# An antibody Fv against ribosomal protein uS10

The target is uS10, a protein of the small ribosomal subunit. The site comprises a helix, the loop after it and neighboring β-strands, with hydrophobic side chains bordered by charged ones.

Target sequence: MAFVTKLTFQSGDKAVLDRVVDDLKQFVERKGAECRGPHSDQPKQVSVPQYRTLQPGDQFSSWSYPVYTRRLEIHGADQIAREVGLKEFPDSVHLEIEVEQKKPLGHRR

Starting Fv: VH: QVQLVQSGAEVKKPGASVKVSCKASGYTFTDYHMNWVRQAPRQGLEWMGMIKPKSGTTRYAQKFKDRVTMTRDTSTSTVYMELSSLRSEDTAVYYCARTMNFVFIKSGFEYWGQGTLVTVSS VL: DIVMTQTPLSLSVTPGQPASISCRSSESLLSRHRLKSLYWYLHKPGQPPQLLIYLASLIESGVPDRFSGSGSGTDFTLKISRVEAEDVGVYYCMQGVQYPRTFGGGTKVEIK

Co-folded model of the target and the binder:
Amino acid sequence: MAFVTKLTFQSGDKAVLDRVVDDLKQFVERKGAECRGPHSDQPKQVSVPQYRTLQPGDQFSSWSYPVYTRRLEIHGADQIAREVGLKEFPDSVHLEIEVEQKKPLGHRR
Amino acid sequence: QVQLVQSGAEVKKPGASVKVSCKASGYTFTDYHMNWVRQAPRQGLEWMGMIKPKSGTTRYAQKFKDRVTMTRDTSTSTVYMELSSLRSEDTAVYYCARTMNFVFIKSGFEYWGQGTLVTVSS
Amino acid sequence: DIVMTQTPLSLSVTPGQPASISCRSSESLLSRHRLKSLYWYLHKPGQPPQLLIYLASLIESGVPDRFSGSGSGTDFTLKISRVEAEDVGVYYCMQGVQYPRTFGGGTKVEIK
Repeated sequence: MAFVTKLTFQSGDKAVLDRVVDDLKQFVERKGAECRGPHSDQPKQVSVPQYRTLQPGDQFSSWSYPVYTRRLEIHGADQIAREVGLKEFPDSVHLEIEVEQKKPLGHRR
Repeated sequence: QVQLVQSGAEVKKPGASVKVSCKASGYTFTDYHMNWVRQAPRQGLEWMGMIKPKSGTTRYAQKFKDRVTMTRDTSTSTVYMELSSLRSEDTAVYYCARTMNFVFIKSGFEYWGQGTLVTVSS
Repeated sequence: DIVMTQTPLSLSVTPGQPASISCRSSESLLSRHRLKSLYWYLHKPGQPPQLLIYLASLIESGVPDRFSGSGSGTDFTLKISRVEAEDVGVYYCMQGVQYPRTFGGGTKVEIK
């Protein structure tokens, strides 16, 4: 079975994010998988509410910081997806995953 | 080739304890969690608990928390499940089951032992 | 605990005809990584349970492609496009999103 694994990485720490994504890309390519990307989205400004309720007349209601997004698409055999599953990532990196399973042409059963 | 081989069938009296073993081979033992699942006659599958072989950390279903102990021996790649204070309703086939690792998935049970019948009768 | 409800309790199917089994959960089975933590097992007489489908829709290695899984949230379905004699047994769904892991009550599939 061939797999398409779409990974979306997000972090406020650009340097850690880029290192994690680059390391993973190199890892899967050394194992013989095709890895498309990384695709970088425009950074999103995320507003974080303060613990205290803001009062009328305040100049600021929250503060914001950039959140960076990188996307990878891994095409390969299921062994590569399992090896990715054994890797650990820093807590500062949020990961969303979408997996699609494909049958190779001419392969049955 | 992953293989999980369990100890043989046991007959116990109520109040006794049973310890079932599950020997793993064909993979790096400490990389995967091991679970125990039982099936009583004419019943469905019931999860009892799990052990992380690397640390020895366990997690038990509330129903069994006071009576079950799961351990492992990393030198023999073997996990153990001990159930104490046996009752007739503990008669079941007991399975060990290894989790899969697929993109941070440690919840599916990919490989199962052959099962160990434990019969509790007076 | 997440309650898993399977329907029907049993199916009697003519060989070569399709079969469909429903599994509903009391809570969403979407993990923090947006994976659907729903698993299907077949328990044939005299054998241990066998994983068929993982993450709701992915087919385990060595499982025939006449098996398929679908669903999201709390509502999931296992389909067999053409039932064969070797498919006889009891099918269970399981959730893996939280502890304790919980199974559906099972669906017995027979050939008529």

Every structure and outcome here is computed, and none is measured. Antibody residues carry VH or VL and are numbered sequentially along each chain; residues without a prefix belong to the target.

## CDR-H3 and the region around CDR-L2

The first mutant is VL Ile59Phe, at a position whose backbone hydrogen-bonds to Gln101. The replacement is computed to be about neutral, so the starting design stays. Phenylalanine keeps the bond and adds packing against Gln101, while VL Tyr54 loses contact with Phe3. A backbone bond probably depends little on the side chain.

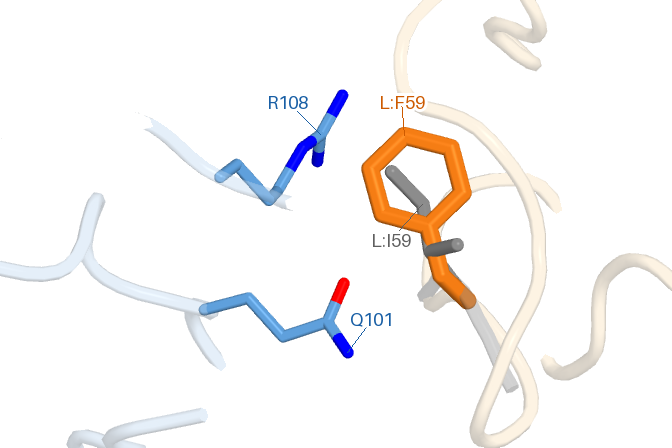
VL Ile59Phe beside Gln101 and Arg108, with the old side chain gray, the new one orange and target residues blue. In every panel, a dashed line is a polar contact in that particular model; the text goes by what most predictions agree on, which may be fewer bonds.

In VH Met100Glu/Phe104Leu, the original methionine grazes Arg82, and the phenylalanine lies against Phe89, Leu95 and Ile97. The pair is predicted to destabilize the complex and is dropped. Glutamate forms a salt bridge with Arg82, and leucine keeps the ring's partners and adds Gly85. Leucine may fill the space less well, or glutamate may be costly to desolvate; the two effects cannot be separated.

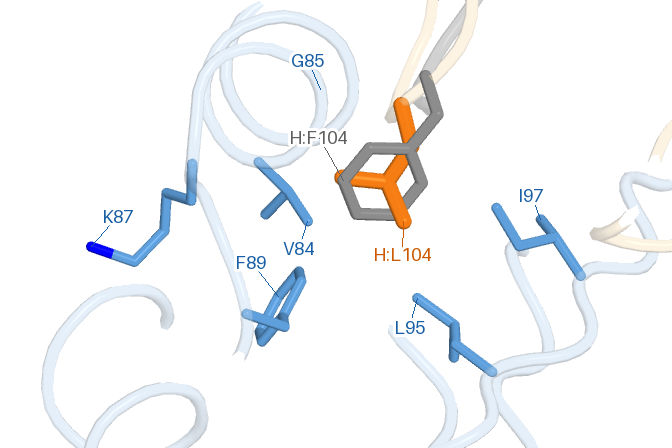
VH Phe104Leu with Gly85, Phe89, Leu95 and Ile97.

VH Asn101Tyr/Val103Glu changes an asparagine touching Leu86 and a valine touching Ala81 and Ile97. Against the starting design, this is computed to be strongly unfavorable. No reliable bound structure emerges. A carboxylate between nonpolar residues is a plausible cause, though the bulky tyrosine could also contribute.

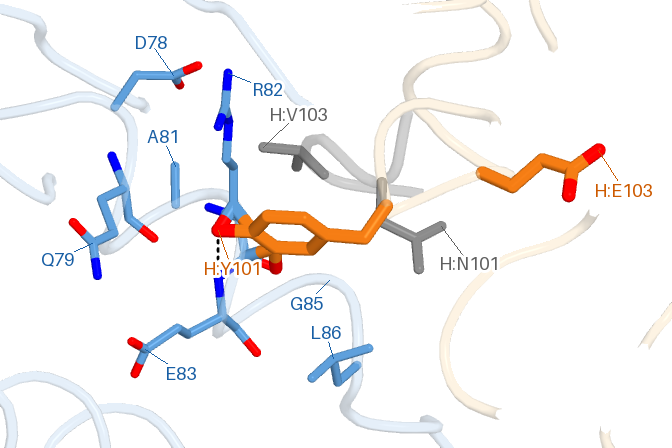
VH Asn101Tyr/Val103Glu with Ala81, Arg82, Gly85 and Leu86.

VL Tyr54Ser replaces a framework ring that rests on Phe3. The prediction is a large destabilization, with the binding geometry left uncertain, so tyrosine stays. Since the first mutant loses the Phe3 contact at no evident cost, the ring may matter more for supporting the antibody's own loops.

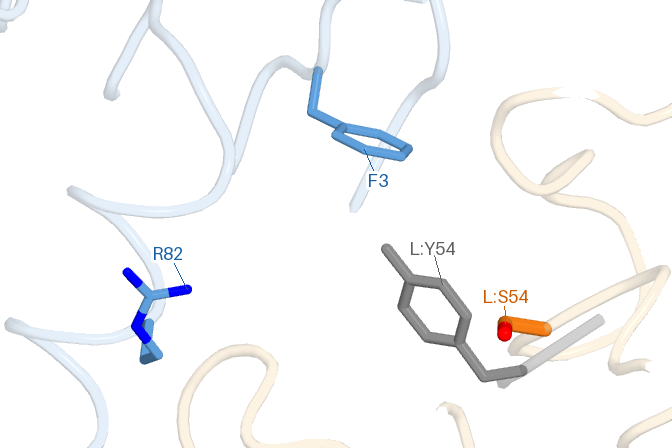
VL Tyr54Ser near Phe3 and Arg82.

VH Val103Leu changes only the valine against Ala81 and Ile97. It is predicted to stabilize the complex and becomes the best design so far. Leucine keeps both partners, reaches Val84 and makes backbone-to-backbone hydrogen bonds with Ala81 and Gly85. Nearby, VH Lys106 bonds to the Gly85 backbone and VL Tyr54 to Asp78, although some packing elsewhere is lost. The longer side chain probably fills the space between helix and strand better.

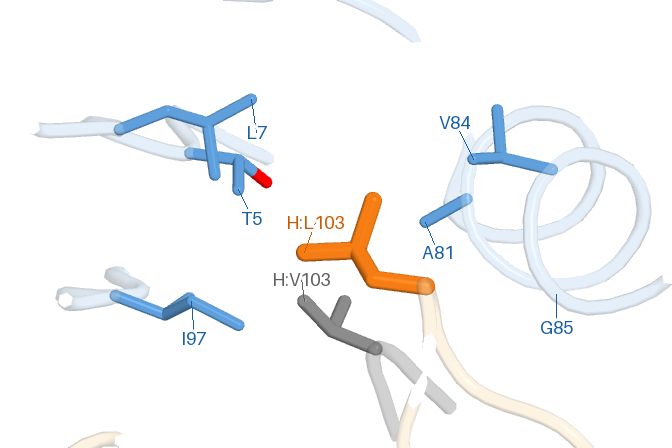
VH Val103Leu among Ala81, Val84, Gly85 and Ile97.

On that background, VH Phe104Arg replaces a ring now contacting Val84, Phe89 and Leu95. The change is computed to be unfavorable and is set aside. Arginine still lies along Phe89 and Leu95 and hydrogen-bonds to the Val93 backbone, but that bond probably cannot repay the cost of putting a charge in hydrophobic surroundings.

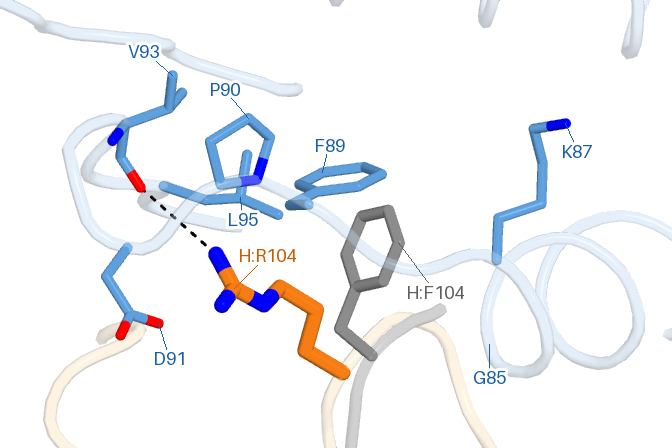
VH Phe104Arg with Phe89, Val93 and Leu95.

## CDR-H1 and CDR-L1

VH Asp31Glu lengthens an acidic side chain that touches Leu86. Predicted stability is essentially unchanged, and aspartate is retained. Glutamate finds no steady partner, VH Lys54 approaches the like-charged Lys87, and VH Lys106 loses its bond to Gly85. New packing of VH Phe104 on Leu86 may compensate.

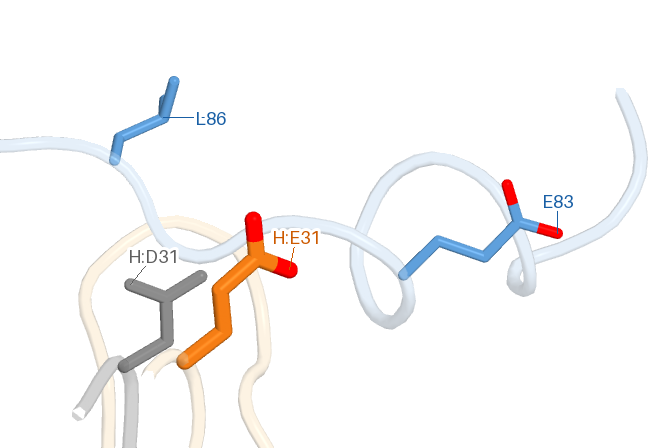
VH Asp31Glu near Glu83 and Leu86.

VL His33Val alters a residue that hydrogen-bonds to the Leu95 backbone and meets Ile97 through both packing and a main-chain hydrogen bond. This replacement is computed to be favorable and joins VH Leu103 in the best design so far. Valine gives up the bond to Leu95, keeps the one to Ile97, and nestles against Phe89, Leu95 and Ile97. Among other shifts, VL Tyr54 loses its bond to Asp78. A compact, β-branched side chain likely suits both the strand pairing and the nonpolar surface.

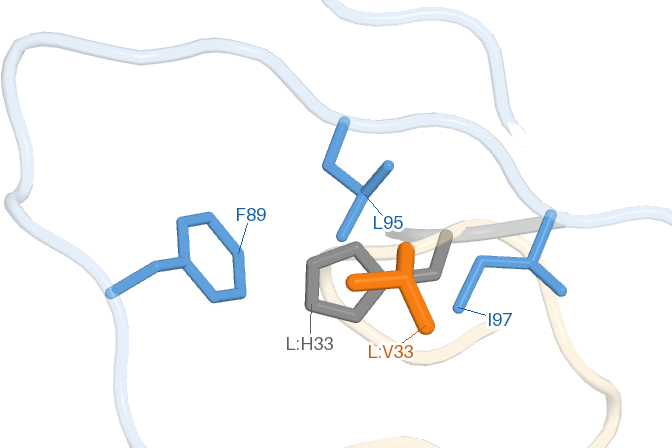
VL His33Val with Phe89, Leu95 and Ile97.

VL Val33Trp puts a large aromatic in place of that valine against Phe89, Leu95 and Ile97. It is predicted to destabilize the complex greatly, so valine is kept. Tryptophan has the same partners and backbone bond, but VH Tyr32 and VH Asn101 both lose contact with Leu86. Its bulk may shift the Fv away from the end of the helix.

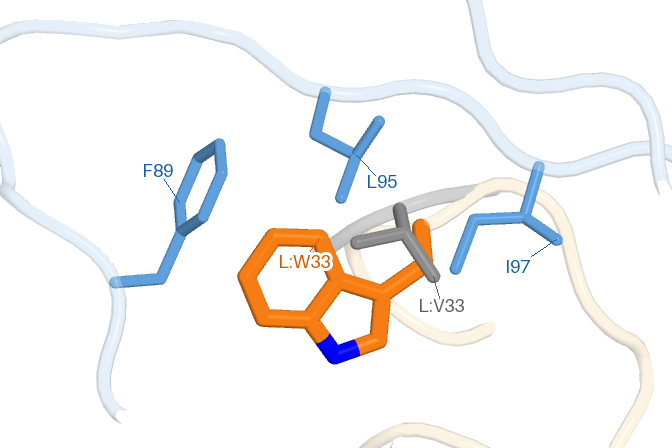
VL Val33Trp with Phe89, Leu95 and Ile97.

## The tip of CDR-H3

VH Phe104Ser replaces a ring that, in the best design so far, sits among Leu24, Val84, Lys87, Glu88, Phe89 and Leu95. The mutant is computed to be highly unfavorable and is discarded. Serine only brushes Gly85 and Ile97, presumably leaving the pocket largely empty. Together with the leucine and arginine mutants, this suggests a preference for a large nonpolar ring.

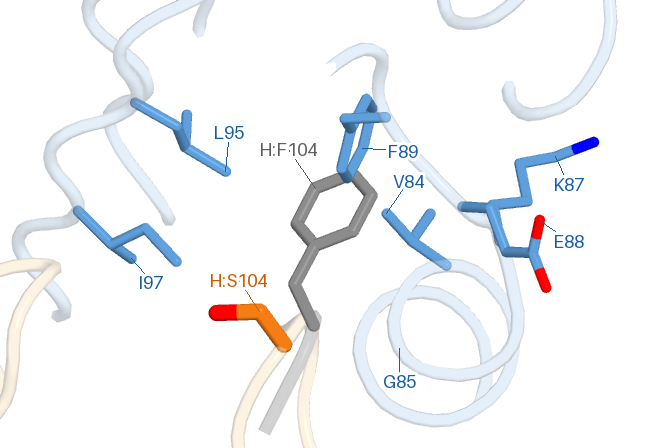
VH Phe104Ser with Val84, Lys87, Glu88, Phe89 and Leu95.

Two residues earlier, VH Phe102Met changes the ring lying on Phe3, Ala81 and Arg82. The computed effect is roughly neutral, and phenylalanine stays. Methionine reaches the same residues, so a flexible hydrophobic chain seems able to stand in for the ring here.

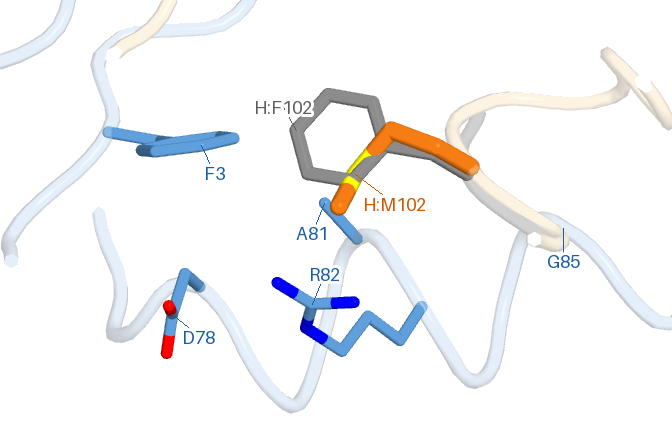
VH Phe102Met beside Phe3, Ala81 and Arg82.

VH Leu103Ser/VL Arg32Ser involves both chains. The leucine contacts Thr5, Ala81, Ile97 and Val99, while the arginine touches Phe89, bonds to the Pro90 backbone and pairs with Asp91. Severe destabilization is predicted, and neither replacement is kept. The Fv cannot be placed with confidence, so its new contacts are unknown. Lost hydrophobic packing, the lost salt bridge or both could be responsible.

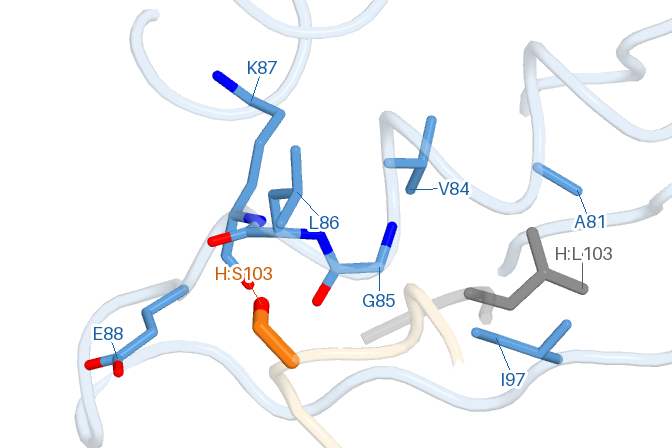
VH Leu103Ser, laid onto the earlier design's pose, with Ala81, Val84 and Ile97.

## CDR-L2 and the ends of the target helix

VL Leu58Arg replaces a leucine resting on Phe3, Val99 and Gln101. It is computed to be very unfavorable, so leucine remains. Arginine gains a salt bridge with Asp78 but keeps only Val99 of the old partners, and VH Tyr32 and VH Asn101 lose Leu86. The ion pair apparently does not make up for the disrupted packing.

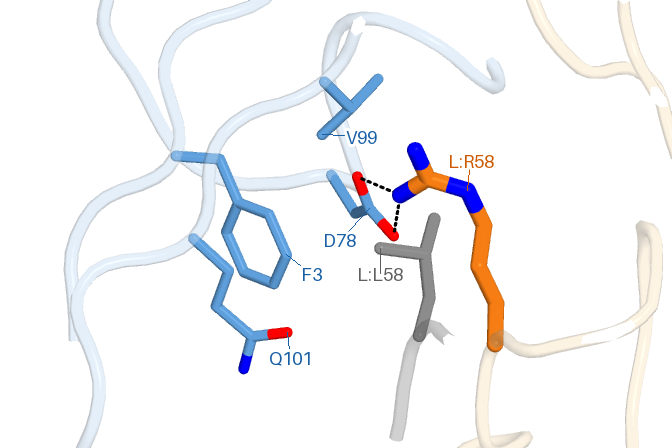
VL Leu58Arg with Phe3, Asp78, Val99 and Gln101.

VH Asn101Ala/VL Ser57Lys changes an asparagine against Gly85 and Leu86 and a serine that scarcely reaches Gln101. Together they are predicted to stabilize the complex, and both are carried forward. Alanine keeps the asparagine's contacts, and the new lysine hydrogen-bonds to the Val99 backbone. VH Lys106 trades its bond to Gly85 for packing on Leu86 and a salt bridge with Glu88, while VH Leu103 regains Val84. The gain may come from a closer fit at the helix end, the added strand bond, or both.

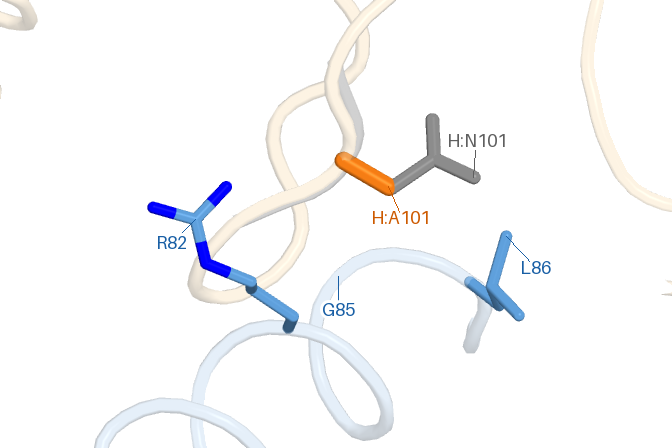
VH Asn101Ala near Arg82, Gly85 and Leu86.

## The whole interface

The best design overall combines VH Asn101Ala/Val103Leu with VL His33Val/Ser57Lys. Its complex is predicted to be far more stable than the starting one, and its interface is modelled with confidence.

Final Fv: VH: QVQLVQSGAEVKKPGASVKVSCKASGYTFTDYHMNWVRQAPRQGLEWMGMIKPKSGTTRYAQKFKDRVTMTRDTSTSTVYMELSSLRSEDTAVYYCARTMAFLFIKSGFEYWGQGTLVTVSS VL: DIVMTQTPLSLSVTPGQPASISCRSSESLLSRVRLKSLYWYLHKPGQPPQLLIYLAKLIESGVPDRFSGSGSGTDFTLKISRVEAEDVGVYYCMQGVQYPRTFGGGTKVEIK

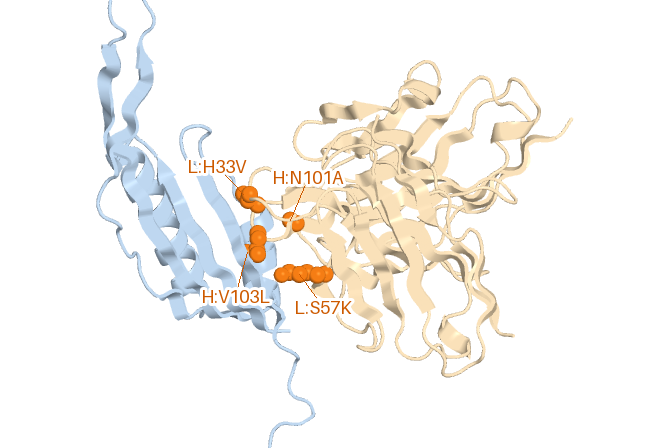
The final complex, with the target pale blue, the Fv pale orange and side chains that differ from the start as orange spheres.

The predictions favor a hydrophobic center with each side chain sized to its place. That means leucine at VH 103 between Ala81 and Ile97, phenylalanine at VH 104 against Phe89 and Leu95, a compact valine at VL 33, and leucine at VL 58 over Phe3 and Val99. VH 102 accepts phenylalanine or methionine, and VL 54 is best left as tyrosine.

Around that center, the favored design hydrogen-bonds along the target strand through VL 33, 57 and 59, and places opposite charges by Arg82, Glu88, Asp91 and Lys103. Alanine at VH 101 and lysine at VL 57 are supported only as a pair, while VH 31 and VL 59 tolerate the replacements tried. The predictions argue against shrinking the hydrophobic anchors to serine, putting tryptophan at VL 33, or introducing charge into the nonpolar center, even when it brings a new hydrogen bond or salt bridge.